Client: The target is YusO, a putative HTH-type transcriptional regulator from Actinomycetes: MTNPRGREPERVPESDPSDLLTHATRGLRRRWAASLEPWGLAPHEARALRVISDSDGARLSDIAAHLRIAPRSATEVVDALQEKSLVERTPDPTDRRAVLAVPTDTGRALAEEIGAARLQVSRDYFSRLEPQEQDQLAALLHRLIAD

The starting minibinder is: SDEEERRALERRLRALLTRLRILQAMAEYQEERIKSLRKKLKELKDSGDDSEKNKEMIEKYKKKIRKAYKWFIQVYKLQRNARKQIKEVKKQLQ

Computed backbone of the complex, before any changes:
């Protein structure tokens, strides 16, 4: 009989919902990140590009808030995207003291491809479940995130 | 079936061609950006301005150019990988 105090506490991933959810999320995120390799983009750059493209322009403060990162980090990400010619900076027409990051034509096209790839990766990941099981999982997760 | 497999390869080929088109646009834009940055750097160097402000601007543009070349090289490698995969898929479709 093993002394519980004599060994590292073992996470019990098979029965513990929090460990299972954590492992599943990591798996999905890893696959999303892998889908970016053909473009040479980091996950945070891809997220920012999609935000900028979806809104057809965004203030740096809005990008920081959406991604839940510091304003300095948002500036660095927009700089990286601008260095890659995926976004440009332009004065905000509604507040000339503010700066918008707007997508270039190439940035828009890439954001569309990244979004399509993310959706396909997600569909493939969840295809391990029958459609009814996917609906059941969604219902359960909705209950967890509803406040 | 063989027909389902062939249709999957055709979808992959179209996706790869789209990928290569976007990567080519990225490389072309970066070439123009490098040309513009080099022109500005030459203007700063030829201005005869020996101020510390001008020296800082020269160093700033040198850094921008180095970053632009690094990204251009990365895009070139990505294009090469896409072309390799296109060749592979075309071979499988024969």
């Amino acid at each position: 009989m093993t002394n519980p105090r004599g060994r590292e506490p073992e996470r019990v991933p098979e029965s513990d919902p929090s460990d299972l959810l954590t492992h599943a999320t990591r798996g999905l995120r890893r696959r999303w990140a892998a889908s970016l390799e053909p473009w040479g983009l980091a996950p945070h750059e891809a997220r920012a590009l999609r935000v900028i493209s979806d809104s057809d322009g965004a203030r740096l403060s809005d990008i920081a808030a959406h991604l839940r990162i510091a304003p300095r980090s948002a500036t660095e990400v927009v700089d990286a995207l601008q260095e890659k010619s995926l976004v440009e900076r332009t004065p905000d027409p509604t507040d000339r003291r503010a700066v918008l990051a707007v997508p270039t034509d190439t940035g828009r096209a890439l954001a569309e491809e990244i979004g399509a790839a993310r959706l396909q990766v997600s569909r493939d990941y969840f295809s391990r479940l029958e459609p009814q099981e996917q609906d059941q999982l969604a219902a359960l997760l909705h209950r967890l995130i509803a406040d | 079936s063989d027909e389902e497999e062939r249709r999957a390869l055709e979808r992959r080929l179209r996706a790869l061609l789209t990928r290569l088109r976007i990567l080519q646009a990225m490389a072309e834009y970066q070439e123009e950006r490098i040309k513009s940055l080099r022109k500005k750097l030459k203007e700063l160097k030829d201005s005869g301005d020996d101020s510390e402000k001008n020296k800082e601007m020269i160093e700033k543009y040198k850094k921008k150019i180095r970053k632009a070349y690094k990204w251009f090289i990365q895009v070139y490698k990505l294009q090469r990988n896409a072309r390799k995969q296109i060749k592979e898929v075309k071979k499988q479709l024969q």

Consultant: All structures and binding outcomes here are model predictions, so experiments might show something different.

Client: Consider mutating the binder's Arg19 to Phe, Ile22 to Leu and Lys64 to Asn. Does predicted binding rise, fall or hold?

Consultant: It falls sharply, and no reliable complex emerges. In the starting binder, Arg19 and Ile22 on helix 1 both rest against the target's Trp39, while Lys64 on helix 2 makes no lasting contact. I suspect the first two mutations, but cannot separate them.

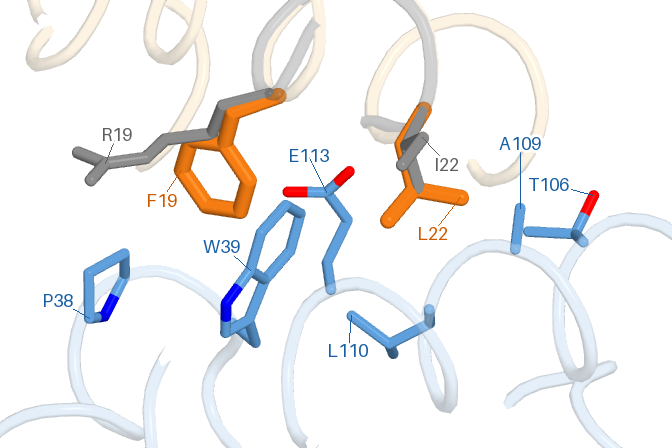
Ile22 to Leu and Arg19 to Phe, overlaid on the earlier pose near Pro38, Trp39 and Glu113, with old side chains gray, new ones orange and target residues blue. Only one of the repeated predictions is pictured each time, with dashes for its possible hydrogen bonds; the text goes by what most predictions agree on, which may be fewer bonds.

Client: Predicted gain, loss or no change from Arg19 to Lys, Ile22 to Arg and Lys64 to Glu?

Consultant: A large loss, again without a dependable pose. Ile22 offers a hydrophobic surface to the target's Trp39, Ala109 and Glu113. A charge may fit poorly there, though it is only one of three mutations.

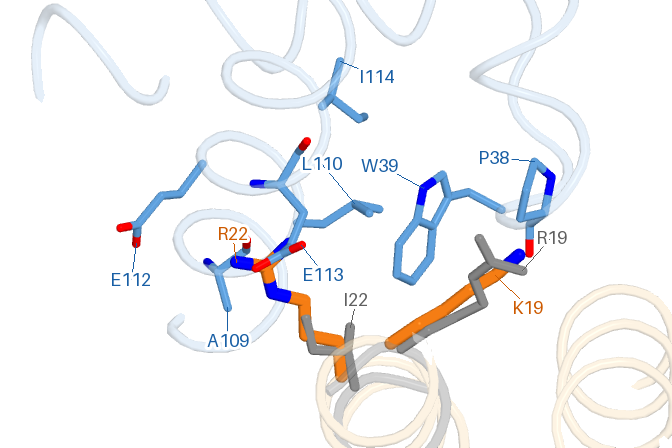
Ile22 to Arg and Arg19 to Lys, overlaid on the earlier pose near target Pro38, Trp39 and Glu113.

Client: If you tried Tyr29 to His, what would you anticipate?

Consultant: A predicted improvement, making this the best design so far. On helix 1, Tyr29 lay against the target's loop residue Ser85 and hydrogen-bonded to Glu88. His keeps the Ser85 contact but touches and hydrogen-bonds to Thr106 instead, while the binder's Met26 leaves Thr106. The smaller ring may fit more comfortably.

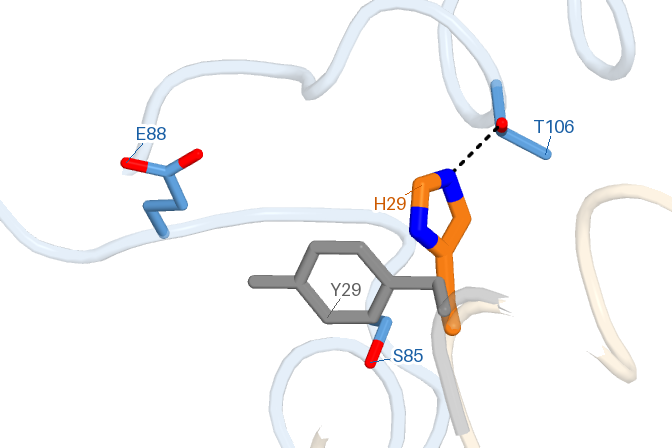
Tyr29 to His beside target Ser85, Glu88 and Thr106.

Client: Is combining Thr18 to Lys, His29 to Ala and Val75 to Leu expected to improve binding, or be a liability?

Consultant: It improves predicted binding, so all three carry forward in the best design so far. Lys18 on helix 1 keeps threonine's contact with the target's Glu113 and adds a salt bridge. Ala29 only grazes Ser85 and Thr106, and position 75 on helix 2 still has no persistent target contact.

Elsewhere, the binder's Met26 regains Thr106, Arg33 meets Glu83, and Trp71 hydrogen-bonds to the Lys84 backbone. No single mutation can take the credit.

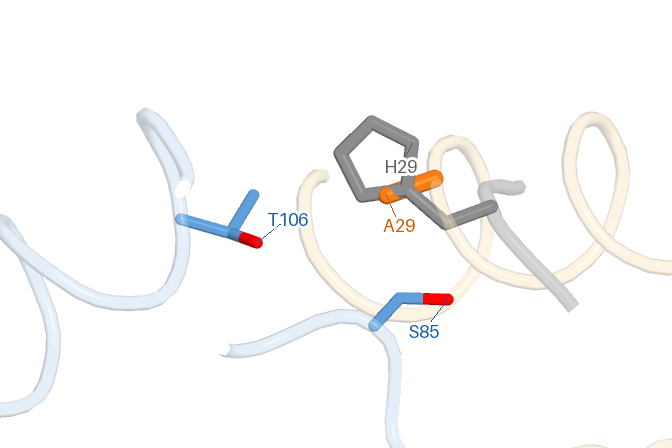
His29 to Ala beside target Ser85 and Thr106.

Client: Is a variant with Arg19 to Leu, Arg33 to Phe and Leu78 to Arg predicted to bind worse than the best design so far?

Consultant: Yes, worse. Leu19 retains the target's Pro38 and Trp39, and Phe33 on helix 1 adds Gln82 to its Glu83 contact. On helix 2, Arg78 gains a salt bridge and backbone hydrogen bond with Glu37, but gives up leucine's contact with Pro38. The binder's Leu23 also loses Trp39, and Trp71 its hydrogen bond. Perhaps the new polar bonds cannot repay that disruption.

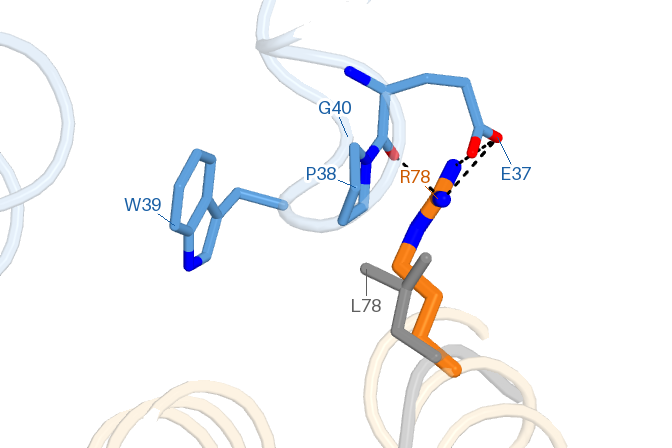
Leu78 to Arg beside target Glu37, Pro38, Trp39 and Gly40.

Client: Consider Gln30 to Lys. Does it raise, lower or preserve modelled binding?

Consultant: It lowers it greatly. From helix 1, Gln30 hydrogen-bonds to the target's Glu83 backbone and Ser85, and leans on Lys84. Lysine keeps the backbone bond and adds a salt bridge to Glu83, but loses the other two residues. The binder's Lys67 also loses its own salt bridge to Glu83. An amide, which both donates and accepts hydrogen bonds, seems better suited here.

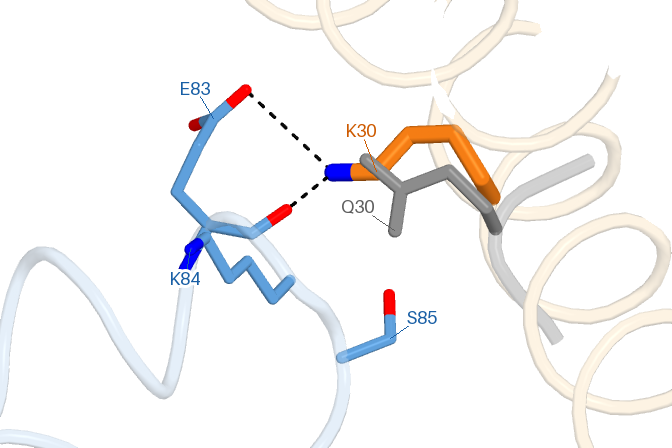
Gln30 to Lys beside target Glu83, Lys84 and Ser85.

Client: Gain, loss or no change from Arg19 to Trp?

Consultant: A large predicted loss. Tryptophan still contacts the target's Pro38 and Trp39, even adding a hydrogen bond to the Pro38 backbone, while the binder's Trp71 loses its bond to Lys84. The rigid ring may shift the binder, but the contacts hardly explain so big a drop.

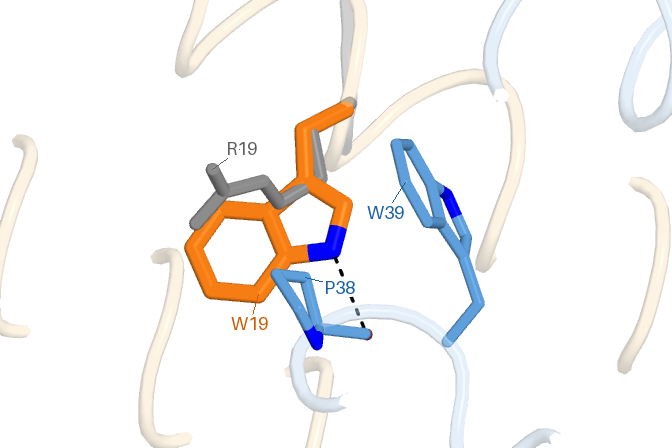
Arg19 to Trp beside target Pro38 and Trp39.

Client: What would you anticipate from Arg19 to Trp together with Arg33 to Asn and Trp71 to Ser?

Consultant: A steep predicted decline, with no trustworthy pose. Trp19 was already costly alone. Serine also removes the broad ring that helix 2 lays against the target's Gly40 and Lys84, although this round cannot isolate that cost or the effect of Asn33.

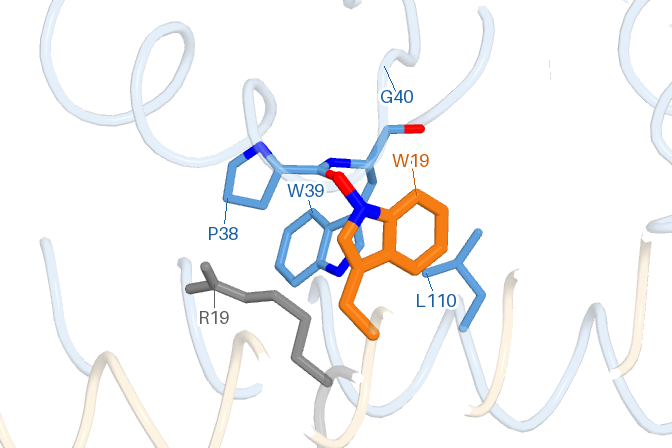
Arg19 to Trp near target Pro38, Trp39, Gly40 and Leu110.

Client: Do Lys18 to Tyr, Met26 to Phe and Arg33 to Gln together help, or are they a liability?

Consultant: They are a serious predicted liability. Tyr18 replaces the salt bridge to the target's Glu113 with a hydrogen bond. Phe26 on helix 1 adds Trp39 to methionine's contacts with Thr106 and Leu110, and Gln33 trades Glu83 for a hydrogen bond to Ser85. The binder's Trp71 again loses its hydrogen bond. Lost charge pairing or added bulk could be responsible.

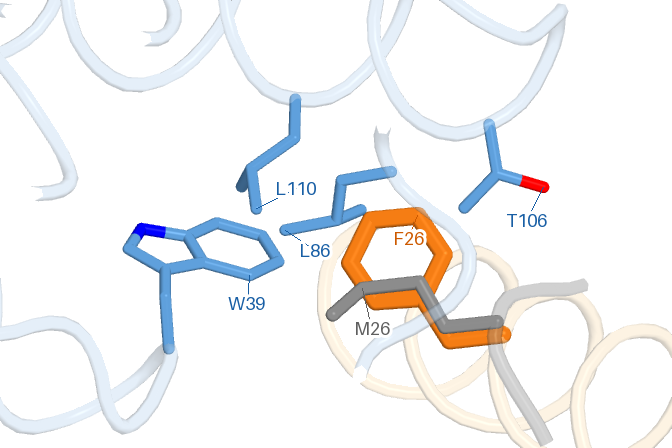
Met26 to Phe among target Trp39, Leu86, Thr106 and Leu110.

Client: Is the Ala29 to Phe variant worse than the best design so far?

Consultant: Yes, predicted binding is far worse. Alanine brushes the target's Ser85 and Thr106, while phenylalanine only brushes Ser85. That says little about the cause, but since His also beat Tyr here, large rings may be awkward.

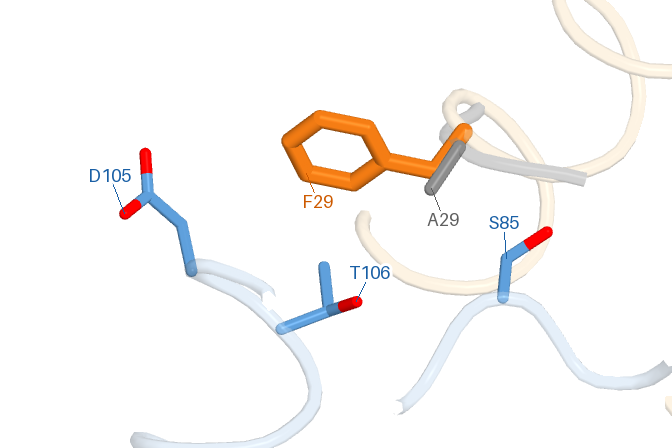
Ala29 to Phe near target Ser85, Asp105 and Thr106.

Client: Consider Lys67 to Arg. Does expected binding rise, fall or hold?

Consultant: It holds about level, so Lys67 stays. From helix 2, both side chains form a salt bridge with the target's Glu83, and arginine also lies against it. Either positive group appears to serve.

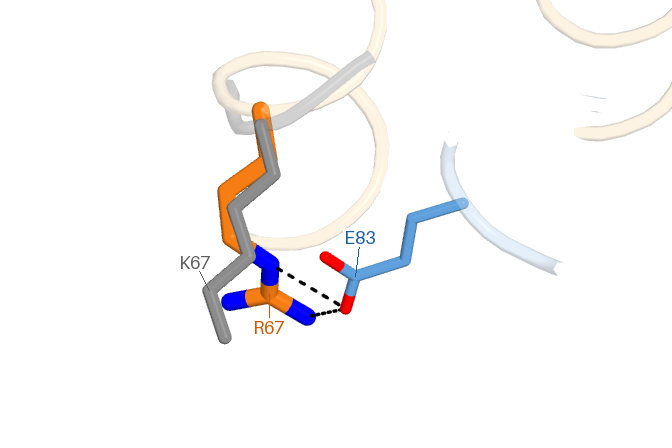
Lys67 to Arg beside target Glu83.

Client: Gain, loss or no change from Arg33 to Ser?

Consultant: Essentially no predicted change, and Arg33 stays. Serine gives up arginine's contact with the target's Glu83 and only skims Ser85, which suggests that contact contributes little.

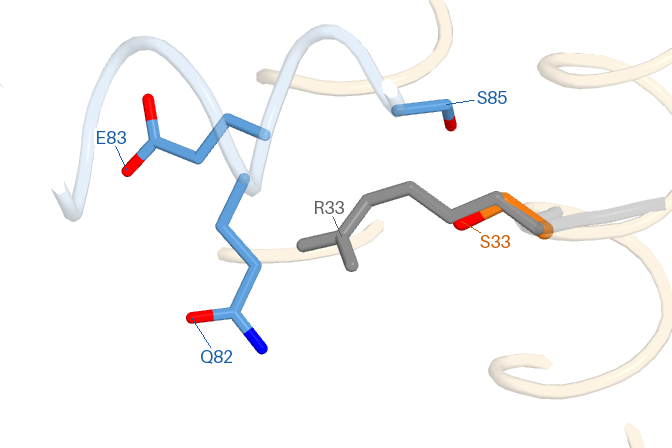
Arg33 to Ser near target Gln82, Glu83 and Ser85.

Client: If you tried Ile22 to Glu, what would you expect?

Consultant: A large predicted decline. Isoleucine nestles against the target's Trp39 and Glu113, whereas glutamate has no stable contact and the binder adopts a different pose. Burying a negative charge beside an aromatic ring and another glutamate is probably too costly.

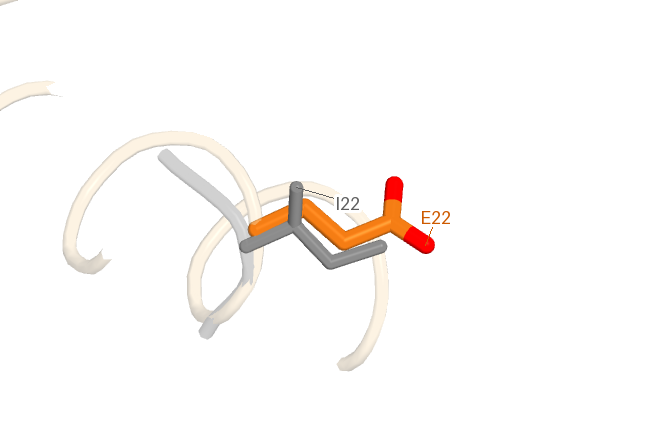
Ile22 to Glu, with the old binder overlaid on the new pose and no target residue close enough to draw.

Client: Does combining Arg19 to Glu, Met26 to Arg and Ala29 to Tyr improve binding, or is it a liability?

Consultant: It is a major predicted liability, leaving no convincing complex. Glu19 reverses a charge beside the target's Pro38 and Trp39, Arg26 brings one toward hydrophobic Leu110, and Tyr29 restores a large ring. Any of them could contribute.

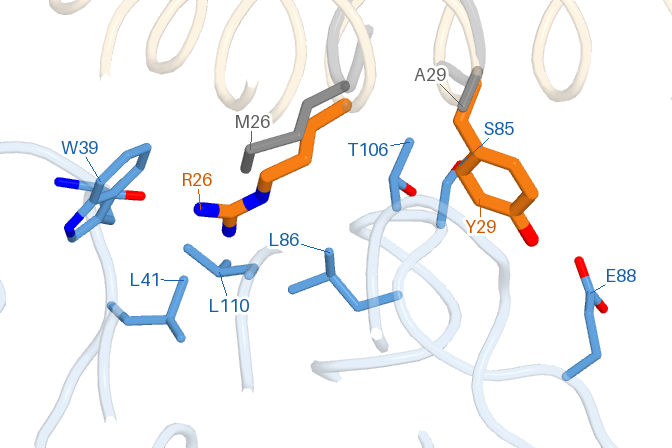
Met26 to Arg and Ala29 to Tyr, overlaid on the earlier pose near target Trp39, Ser85, Thr106 and Leu110.

Client: Is the Leu78 to Gln variant worse than the best design so far?

Consultant: Yes, it is predicted to be worse. Leucine covers the target's Pro38 and Trp39. Glutamine keeps Pro38 and hydrogen-bonds to the Glu37 backbone, but loses Trp39. As in the Arg78 variant, a polar bond seems a poor exchange for hydrophobic packing on both rings.

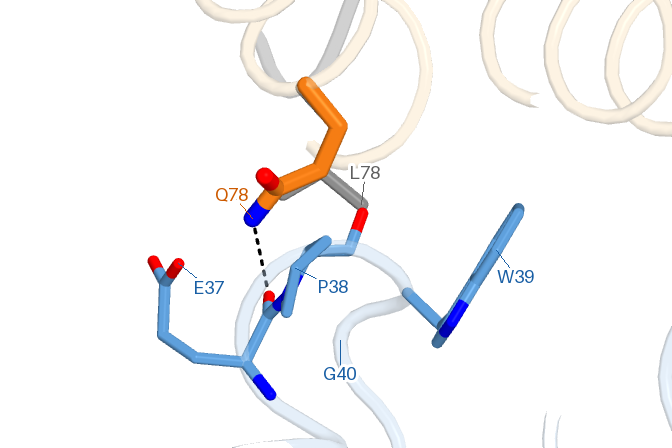
Leu78 to Gln beside target Glu37, Pro38, Trp39 and Gly40.

Client: Which design is best overall?

Consultant: The one from round four, carrying Thr18 to Lys, Tyr29 to Ala and Val75 to Leu. Its interface is confidently modelled, and its predicted binding is far better than the starting design's: SDEEERRALERRLRALLKRLRILQAMAEAQEERIKSLRKKLKELKDSGDDSEKNKEMIEKYKKKIRKAYKWFIQLYKLQRNARKQIKEVKKQLQ

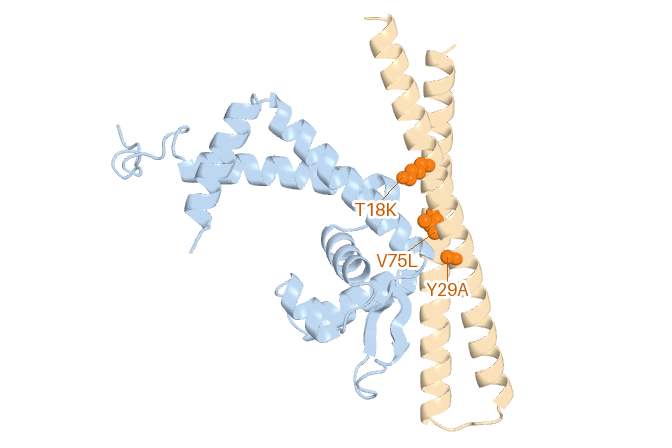
The whole final complex, with the target pale blue, the binder pale orange and side chains that differ from the start as orange spheres.

Client: What does this target want from a binder?

Consultant: The predictions favor hydrophobic cover around the target's Pro38 and Trp39, supplied by the binder's Ile22, Leu23 and Leu78 together with the long side chain of Arg19. Alongside, Met26 meets Thr106 and Leu110.

At the target's Glu83 to Ser85, they favor the amide of Gln30, the ring of Trp71, and Lys or Arg at binder position 67. Lys18 pairs with Glu113, though it arrived with other mutations, as did the small Ala29. Position 33 tolerates serine.

They disfavor Trp at binder position 19, Glu at 22, large rings at 29, Lys at 30 and polar replacements at 78. Here, a new hydrogen bond or salt bridge often fails to improve predicted binding when existing contacts are lost along the way.